# Designing a minibinder for the tRNA-binding domain of methionine–tRNA ligase

The target is the tRNA-binding domain of methionine–tRNA ligase from Caldanaerobacter subterraneus subsp. tengcongensis.

Target sequence: DFSKVQLRVAEILEAEKVEGSDKLIKMKLKVGEEIRQIVGGIGKYYSPEELIGKKIIIVYNLQPRKLMGIESQGMLLAATNEGKMALLTVDKDIESGSKIS

Starting binder: SNNSREAKRIMLGVLDAIERVARGDKDPEEAKRIINRMRRAVREGDREAFERNVAKLVDVAEFKTITLIILALGPVLADEEFVEYAFQ

Here is the predicted structure of the unmutated complex.
């Protein structure tokens, strides 16, 4: 149930499109003191440049995944509606690694 | 082997789930064709063909389907032992 899912604020430090894909972006995230890499299918909605510095919400307690040789240690959250997509962020500035409840 | 048959069965089940979600994509028939090639690659033990088709599937898939690919296929592809058995 939801109480077992751990969500965290994460800050995007680096982003680039995955070679050979217009849709996958790999990102280096700061989650408190930890650095992680995740991959998300957001390339048709965001350029890597506009992602740098954003604080987003991730599912933190996922087992590692690998796709196209690239490891992913979490999953971003996004709102979608009829071809539109928007990453979840925080309304006010708060430290990366902050818990969501 | 029993481990190989079980790993293949699990992989084919994951592909079935992805196809179900892909039916809601803009081009579900292309996704289905790619997934069928992936099924063949599993049955034939052809890891390289499988991986080439993962990239093609991501290229044609919509966000919701790509998310499921990452969530469901990603964990099994990260498990080296599973992969060895699935593509025997």
């Amino acid at each position: 149930d939801f109480s077992k899912v751990q969500l965290r604020v994460a800050e995007i430090l680096e982003a680039e499109k995955v070679e050979g894909s217009d849709k996958l972006i790999k990102m280096k995230l700061k989650v408190g003191e930890e650095i992680r890499q995740i991959v998300g299918g957001i390339g048709k909605y965001y350029s890597p440049e506009e992602l740098i510095g954003k604080k987003i919400i991730i599912v933190y307690n996922l087992q590692p995944r690998k796709l196209m040789g690239i490891e992913s240690q979490g999953m971003l959250l996004a709102a979608t509606n009829e071809g539109k997509m928007a990453l979840l962020t925080v309304d006010k500035d708060i430290e990366s690694g902050s818990k969501i409840s | 082997s029993n481990n190989s048959r079980e790993a293949k069965r699990i992989m084919l089940g994951v592909l079935d789930a992805i196809e179900r979600v892909a039916r809601g994509d803009k081009d579900p028939e292309e996704a289905k064709r790619i997934i069928n090639r992936m099924r063949r690659a599993v049955r034939e033990g052809d890891r390289e063909a499988f991986e080439r088709n993962v990239a093609k599937l991501v290229d044609v898939a919509e966000f919701k389907t790509i998310t499921l690919i990452i969530l469901a296929l990603g964990p099994v592809l990260a498990d080296e032992e599973f992969v060895e058995y699935a593509f025997q």

All structures and outcomes here are computed rather than measured, so real binding may differ.

## I70L + P75R

In binder helix 4, I70 rests against target M75, and P75 against target R65. For I70L + P75R, predicted binding is far higher, and this variant becomes the running best.

L70 now meets target V39 and L67, while R75 hydrogen-bonds to target Q63 despite the nearby positive charge of R65. A better hydrophobic fit and the removal of a helix-straining proline could both contribute.

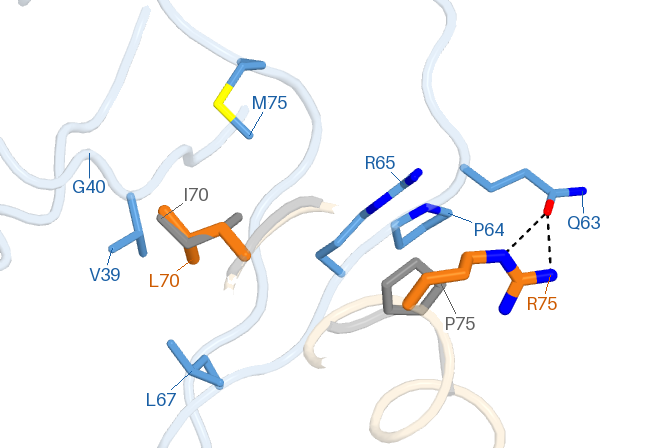
I70L + P75R near target V39, Q63, R65 and L67, with old side chains gray, new ones orange and target residues blue. The close-ups each come from a single predicted structure, whose polar contacts are dashed; the discussion ignores those that don't recur across predictions.

## L71N + R75P

Binder L71, in helix 4, touches target M75 and makes a backbone hydrogen bond to R65; binder R75 contacts target Q63 and R65. With L71N + R75P, modelled binding is down against the running best.

N71 hydrogen-bonds to target R65 but leaves M75, and proline gives up target Q63. Either loss may matter.

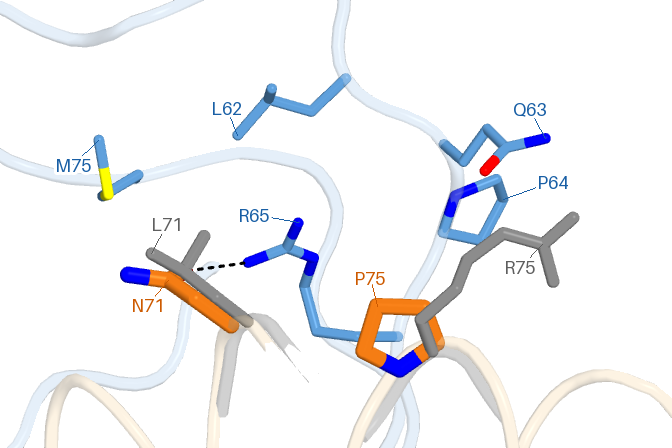
L71N + R75P beside target Q63, R65 and M75.

## D59Q + G74E

Binder D59, in helix 3, makes a backbone hydrogen bond to target K23, while G74, in helix 4, bonds backbone to backbone with target K66. If D59Q + G74E is introduced, the target is expected to find the binder a far looser partner.

The binder can no longer be placed reliably. One possibility is that such close backbones leave little room for a side chain at 74.

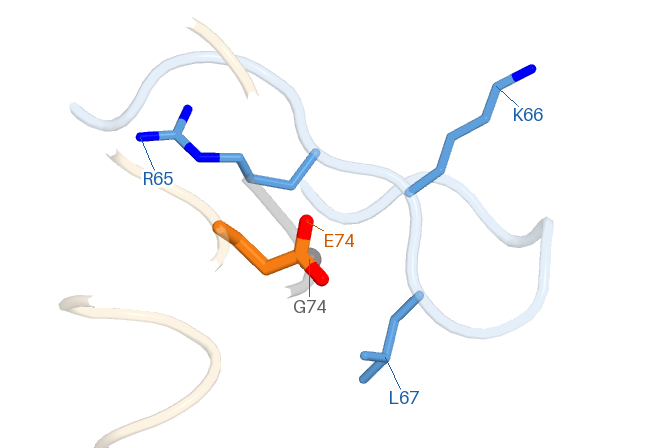
G74E beside target R65, K66 and L67.

## A61S + R75E

Binder loop residue A61 has a backbone hydrogen bond to target K23, and R75 lies against target Q63 and R65. Relative to the running best, A61S + R75E is predicted to be about neutral, and it is not kept.

S61 preserves the bond, and E75 forms a salt bridge with target R65. That attraction may only offset the lost bond to Q63.

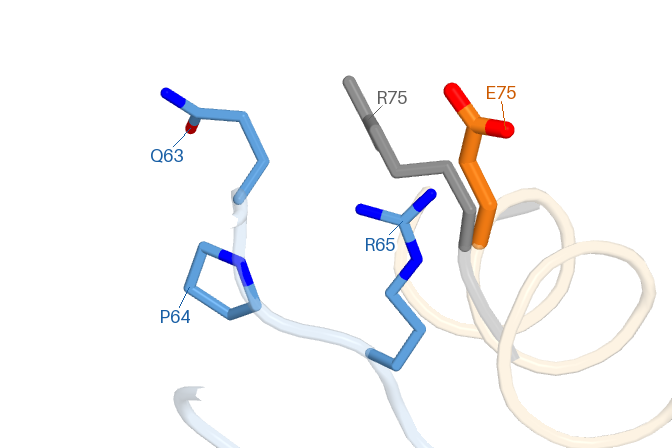
R75E near target Q63, P64 and R65.

## L71Q + G74Q

Binder L71 contacts target R65 and M75, and G74 bonds to the backbone of target K66. The predicted outcome of L71Q + G74Q is a large loss of affinity.

No dependable bound arrangement emerges. Reduced hydrophobicity at 71 and crowding at 74 are both plausible causes.

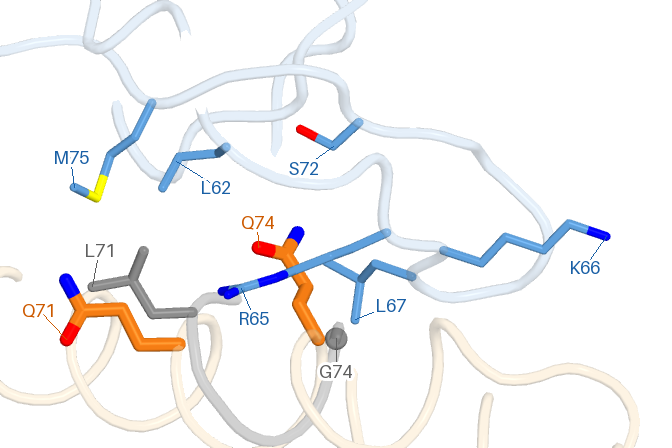
L71Q + G74Q among target R65, K66 and M75.

## L71W + G74E

This variant also replaces binder L71, next to target M75, and G74, next to target K66. For L71W + G74E, computed binding is far lower.

W71 reaches target L62 and M75. E74 lies against target R65, K66 and L67 without glycine's backbone bond, and binder I69 and L70 both lose target L67. The added bulk probably displaces the helix.

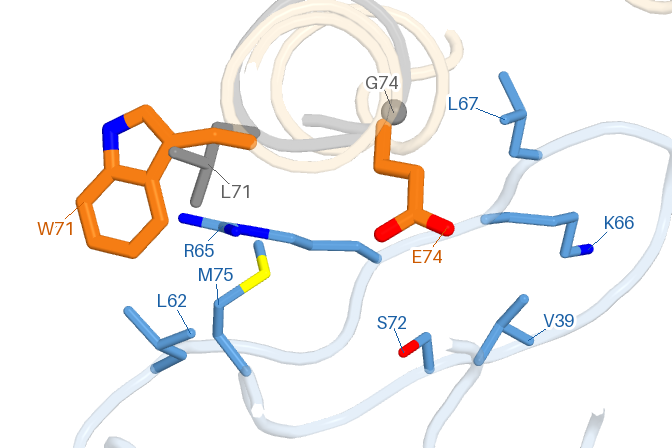
L71W + G74E among target L62, K66, L67 and M75.

## D59Y + A61E

Binder D59 and A61 both hold target K23 through backbone hydrogen bonds. With D59Y + A61E, predicted binding falls sharply from the running best.

The new placement is too uncertain to interpret, though larger side chains might distort the turn leading out of helix 3.

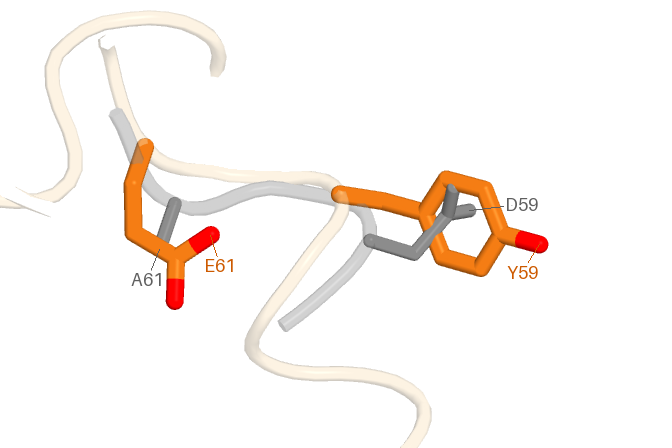
D59Y + A61E, with the old binder overlaid on the new pose and no target residue near enough to draw.

## D59Y + L70N

Binder D59 bonds to target K23, and L70 nestles against target V39 and L67. Engineering in D59Y + L70N is expected to make the binder a much looser partner.

Again the docking is unreliable. Polar asparagine should suit a hydrophobic patch poorly, but D59Y, shared with the previous variant, could also be responsible.

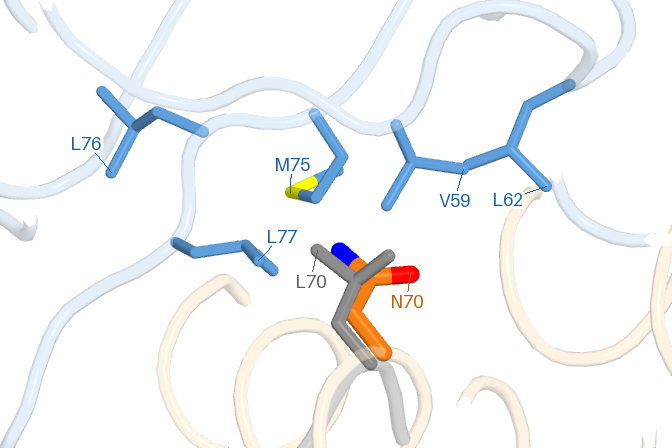
L70N near target L62, M75 and L76, with the old binder overlaid on the new pose.

## V21A + V76A

Neither binder V21, in helix 1, nor V76, in helix 4, consistently touches the target. V21A + V76A is predicted to be roughly neutral for binding, and the running best stands.

The alanines also make no lasting contact, which probably explains the tolerance.

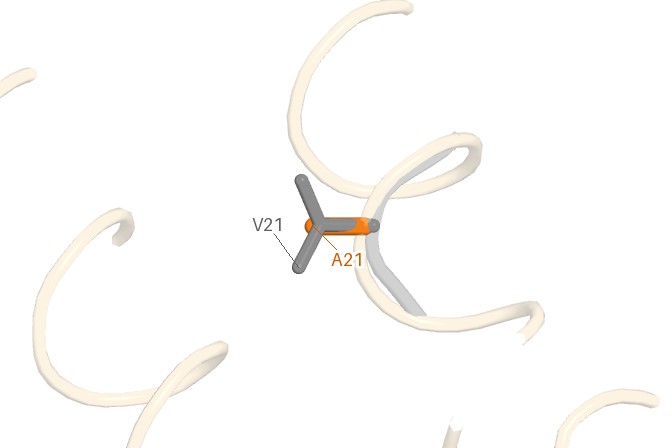
V21A, with no target residue near enough to draw.

## R75Q + A78W

Binder R75 contacts target Q63 and R65, while binder A78, farther along helix 4, touches target R65 and K66. The computed outcome of R75Q + A78W is a large loss of affinity.

Q75 hydrogen-bonds to target Q63 and R65, and W78 spreads across target P64, R65, K66 and E71. These contacts do not explain the loss, although tryptophan may cover charged groups that prefer water.

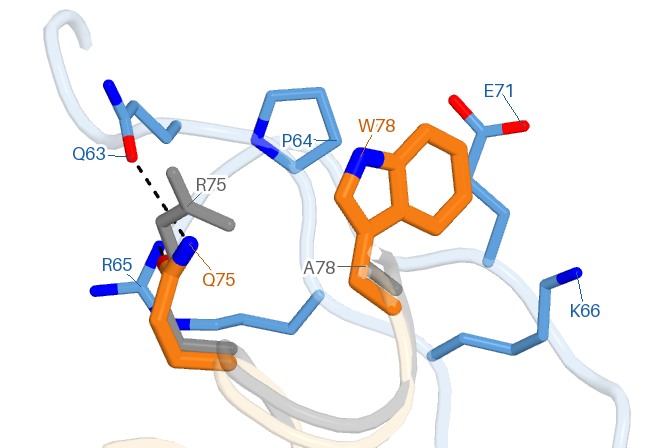
R75Q + A78W beside target Q63, R65, K66 and E71.

## D59E + R75E

Binder D59 bonds to target K23, and R75 bonds to target Q63 close to the positive R65. For D59E + R75E, predicted binding is slightly higher, making this the running best.

E59 keeps the backbone bond, and E75 replaces repulsion with a salt bridge to target R65. Charge pairing may help, but R75E was about neutral alongside A61S, so neither swap earns sole credit.

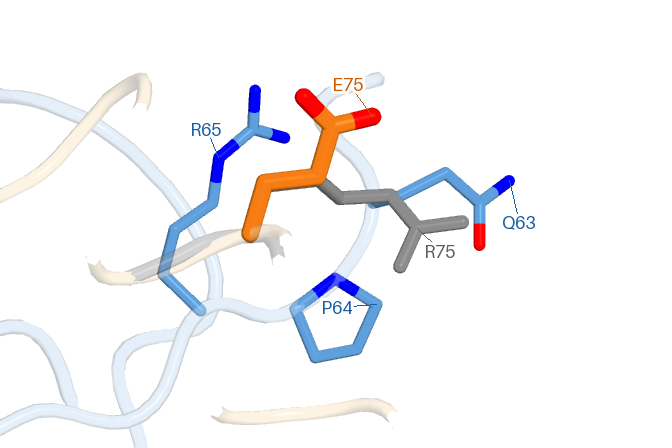
R75E beside target Q63, P64 and R65.

## V58I + F63I

Binder V58, in helix 3, touches target L24, and F63, in helix 4, covers target G41, A78 and T80. With V58I + F63I, modelled binding is down against the running best.

I58 adds contact with target L67 and a backbone bond to K23. I63 keeps target G41 and meets M85 but loses target A78 and T80, suggesting that a broad ring fits this surface better.

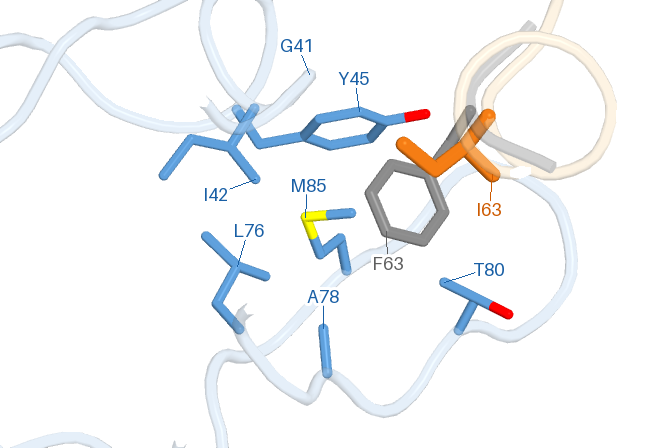
F63I among target G41, A78, T80 and M85.

## T67D + L71F

In binder helix 4, T67 only grazes target M75, while L71 contacts target M75 and R65. With T67D + L71F built in, the target is expected to find the binder a tighter partner. Both swaps join the running best.

D67 settles against target M75, and F71 adds packing against target R65 while keeping leucine's contacts. Fuller coverage of this patch may explain the gain.

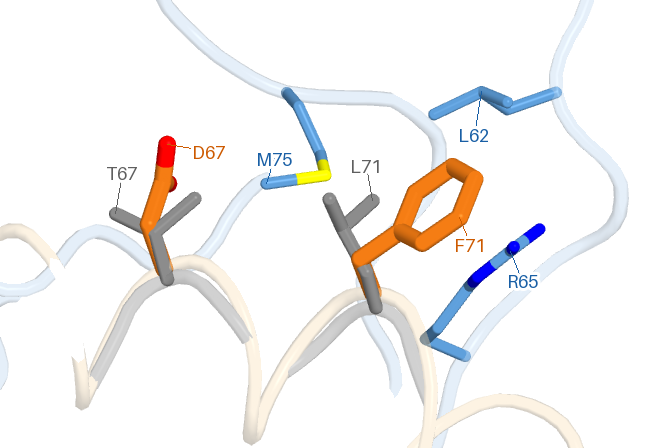
T67D + L71F near target L62, R65 and M75.

## V58I + D67N

Binder V58 touches target L24, and D67 touches target M75. Relative to the running best, V58I + D67N is predicted to be detrimental to binding.

I58 extends to target L67 and M68, and N67 retains target M75. The contacts show no clear cause; extra bulk at 58 or lost charge at 67 could be involved.

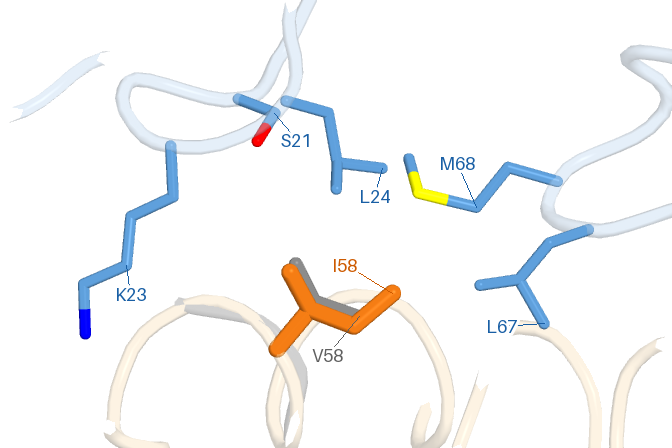
V58I near target L24, L67 and M68.

## V58I + F71Y

Binder V58 meets target L24, and F71 lies against target R65 and M75. The predicted outcome of V58I + F71Y is a loss of affinity.

Y71 preserves these contacts, and I58 again adds target L67 and M68. All three variants containing V58I fare worse, which suggests crowding, although none tests it alone.

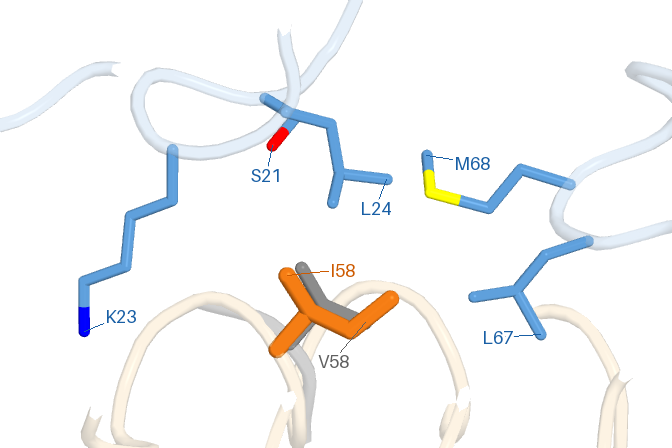
V58I among target K23, L24, L67 and M68.

## E51Y + F71Q

Binder E51, in helix 3, has no persistent target contact, whereas F71 covers target R65 and M75. For E51Y + F71Q, computed binding is far lower.

Y51 gains no stable contact. Q71 keeps target M75 and the backbone bond to R65 but no longer packs against that arginine. Losing the hydrophobic ring is the likelier cause, though an indirect effect of Y51 is possible.

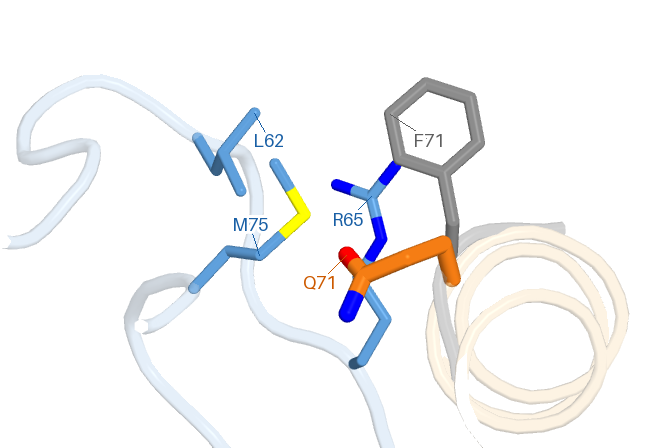
F71Q beside target L62, R65 and M75.

## K64A + F71L

Binder K64, in helix 4, does not regularly engage the target, while F71 rests on target R65 and M75. With K64A + F71L, predicted binding is about flat, and the running best stays.

A64 finds no lasting partner. L71 touches target L62 and M75 and retains the backbone bond to R65, suggesting that hydrophobicity matters more here than aromaticity.

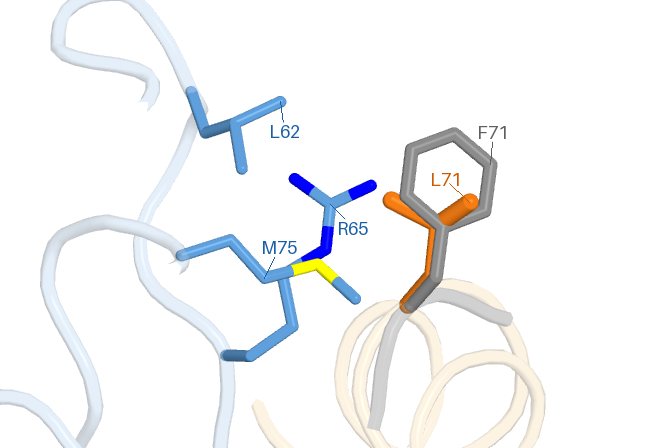
F71L beside target L62, R65 and M75.

## D59E + T67D + I70L + L71F + P75E

The overall best design carries these five swaps. It is predicted to bind far better than the starting binder, with a confidently modelled interface.

Final binder: SNNSREAKRIMLGVLDAIERVARGDKDPEEAKRIINRMRRAVREGDREAFERNVAKLVEVAEFKTIDLILFALGEVLADEEFVEYAFQ

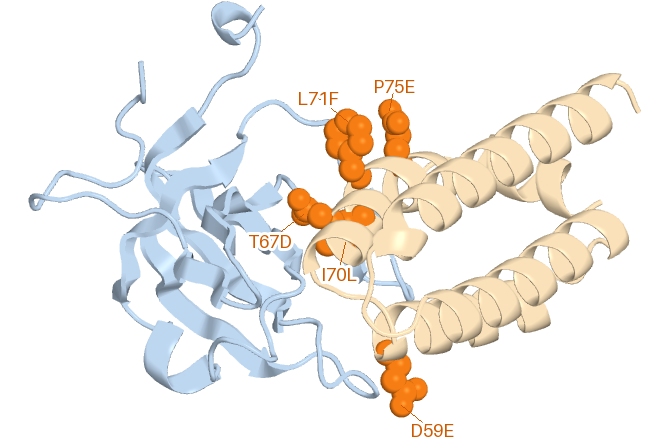
The final complex, with the target pale blue, the binder pale orange and side chains that differ from the start as orange spheres.

## What this target wants from a binder

The predictions favor an interface carried mainly by hydrophobic side chains on binder helix 4: phenylalanine at 63 over target G41, I42, L76, A78 and T80; leucine at 70 against target V39 and L67; and phenylalanine or leucine at 71 against target M75. They also favor glycine at 74, where the helix meets the backbone of target K66.

Around this core, the best design places D67 by target M75 and E75 by target R65, although arginine at 75 fares similarly. Binder positions 59 and 61 make backbone bonds to target K23, and tolerate aspartate or glutamate at 59 and alanine or serine at 61.

Because the swaps come in pairs, individual preferences remain inferences. With that caution, the predictions favor keeping binder V58 and A78, and avoiding tyrosine at 59, isoleucine at 63, polar amides at 70 or 71, long side chains at 74 and proline at 75.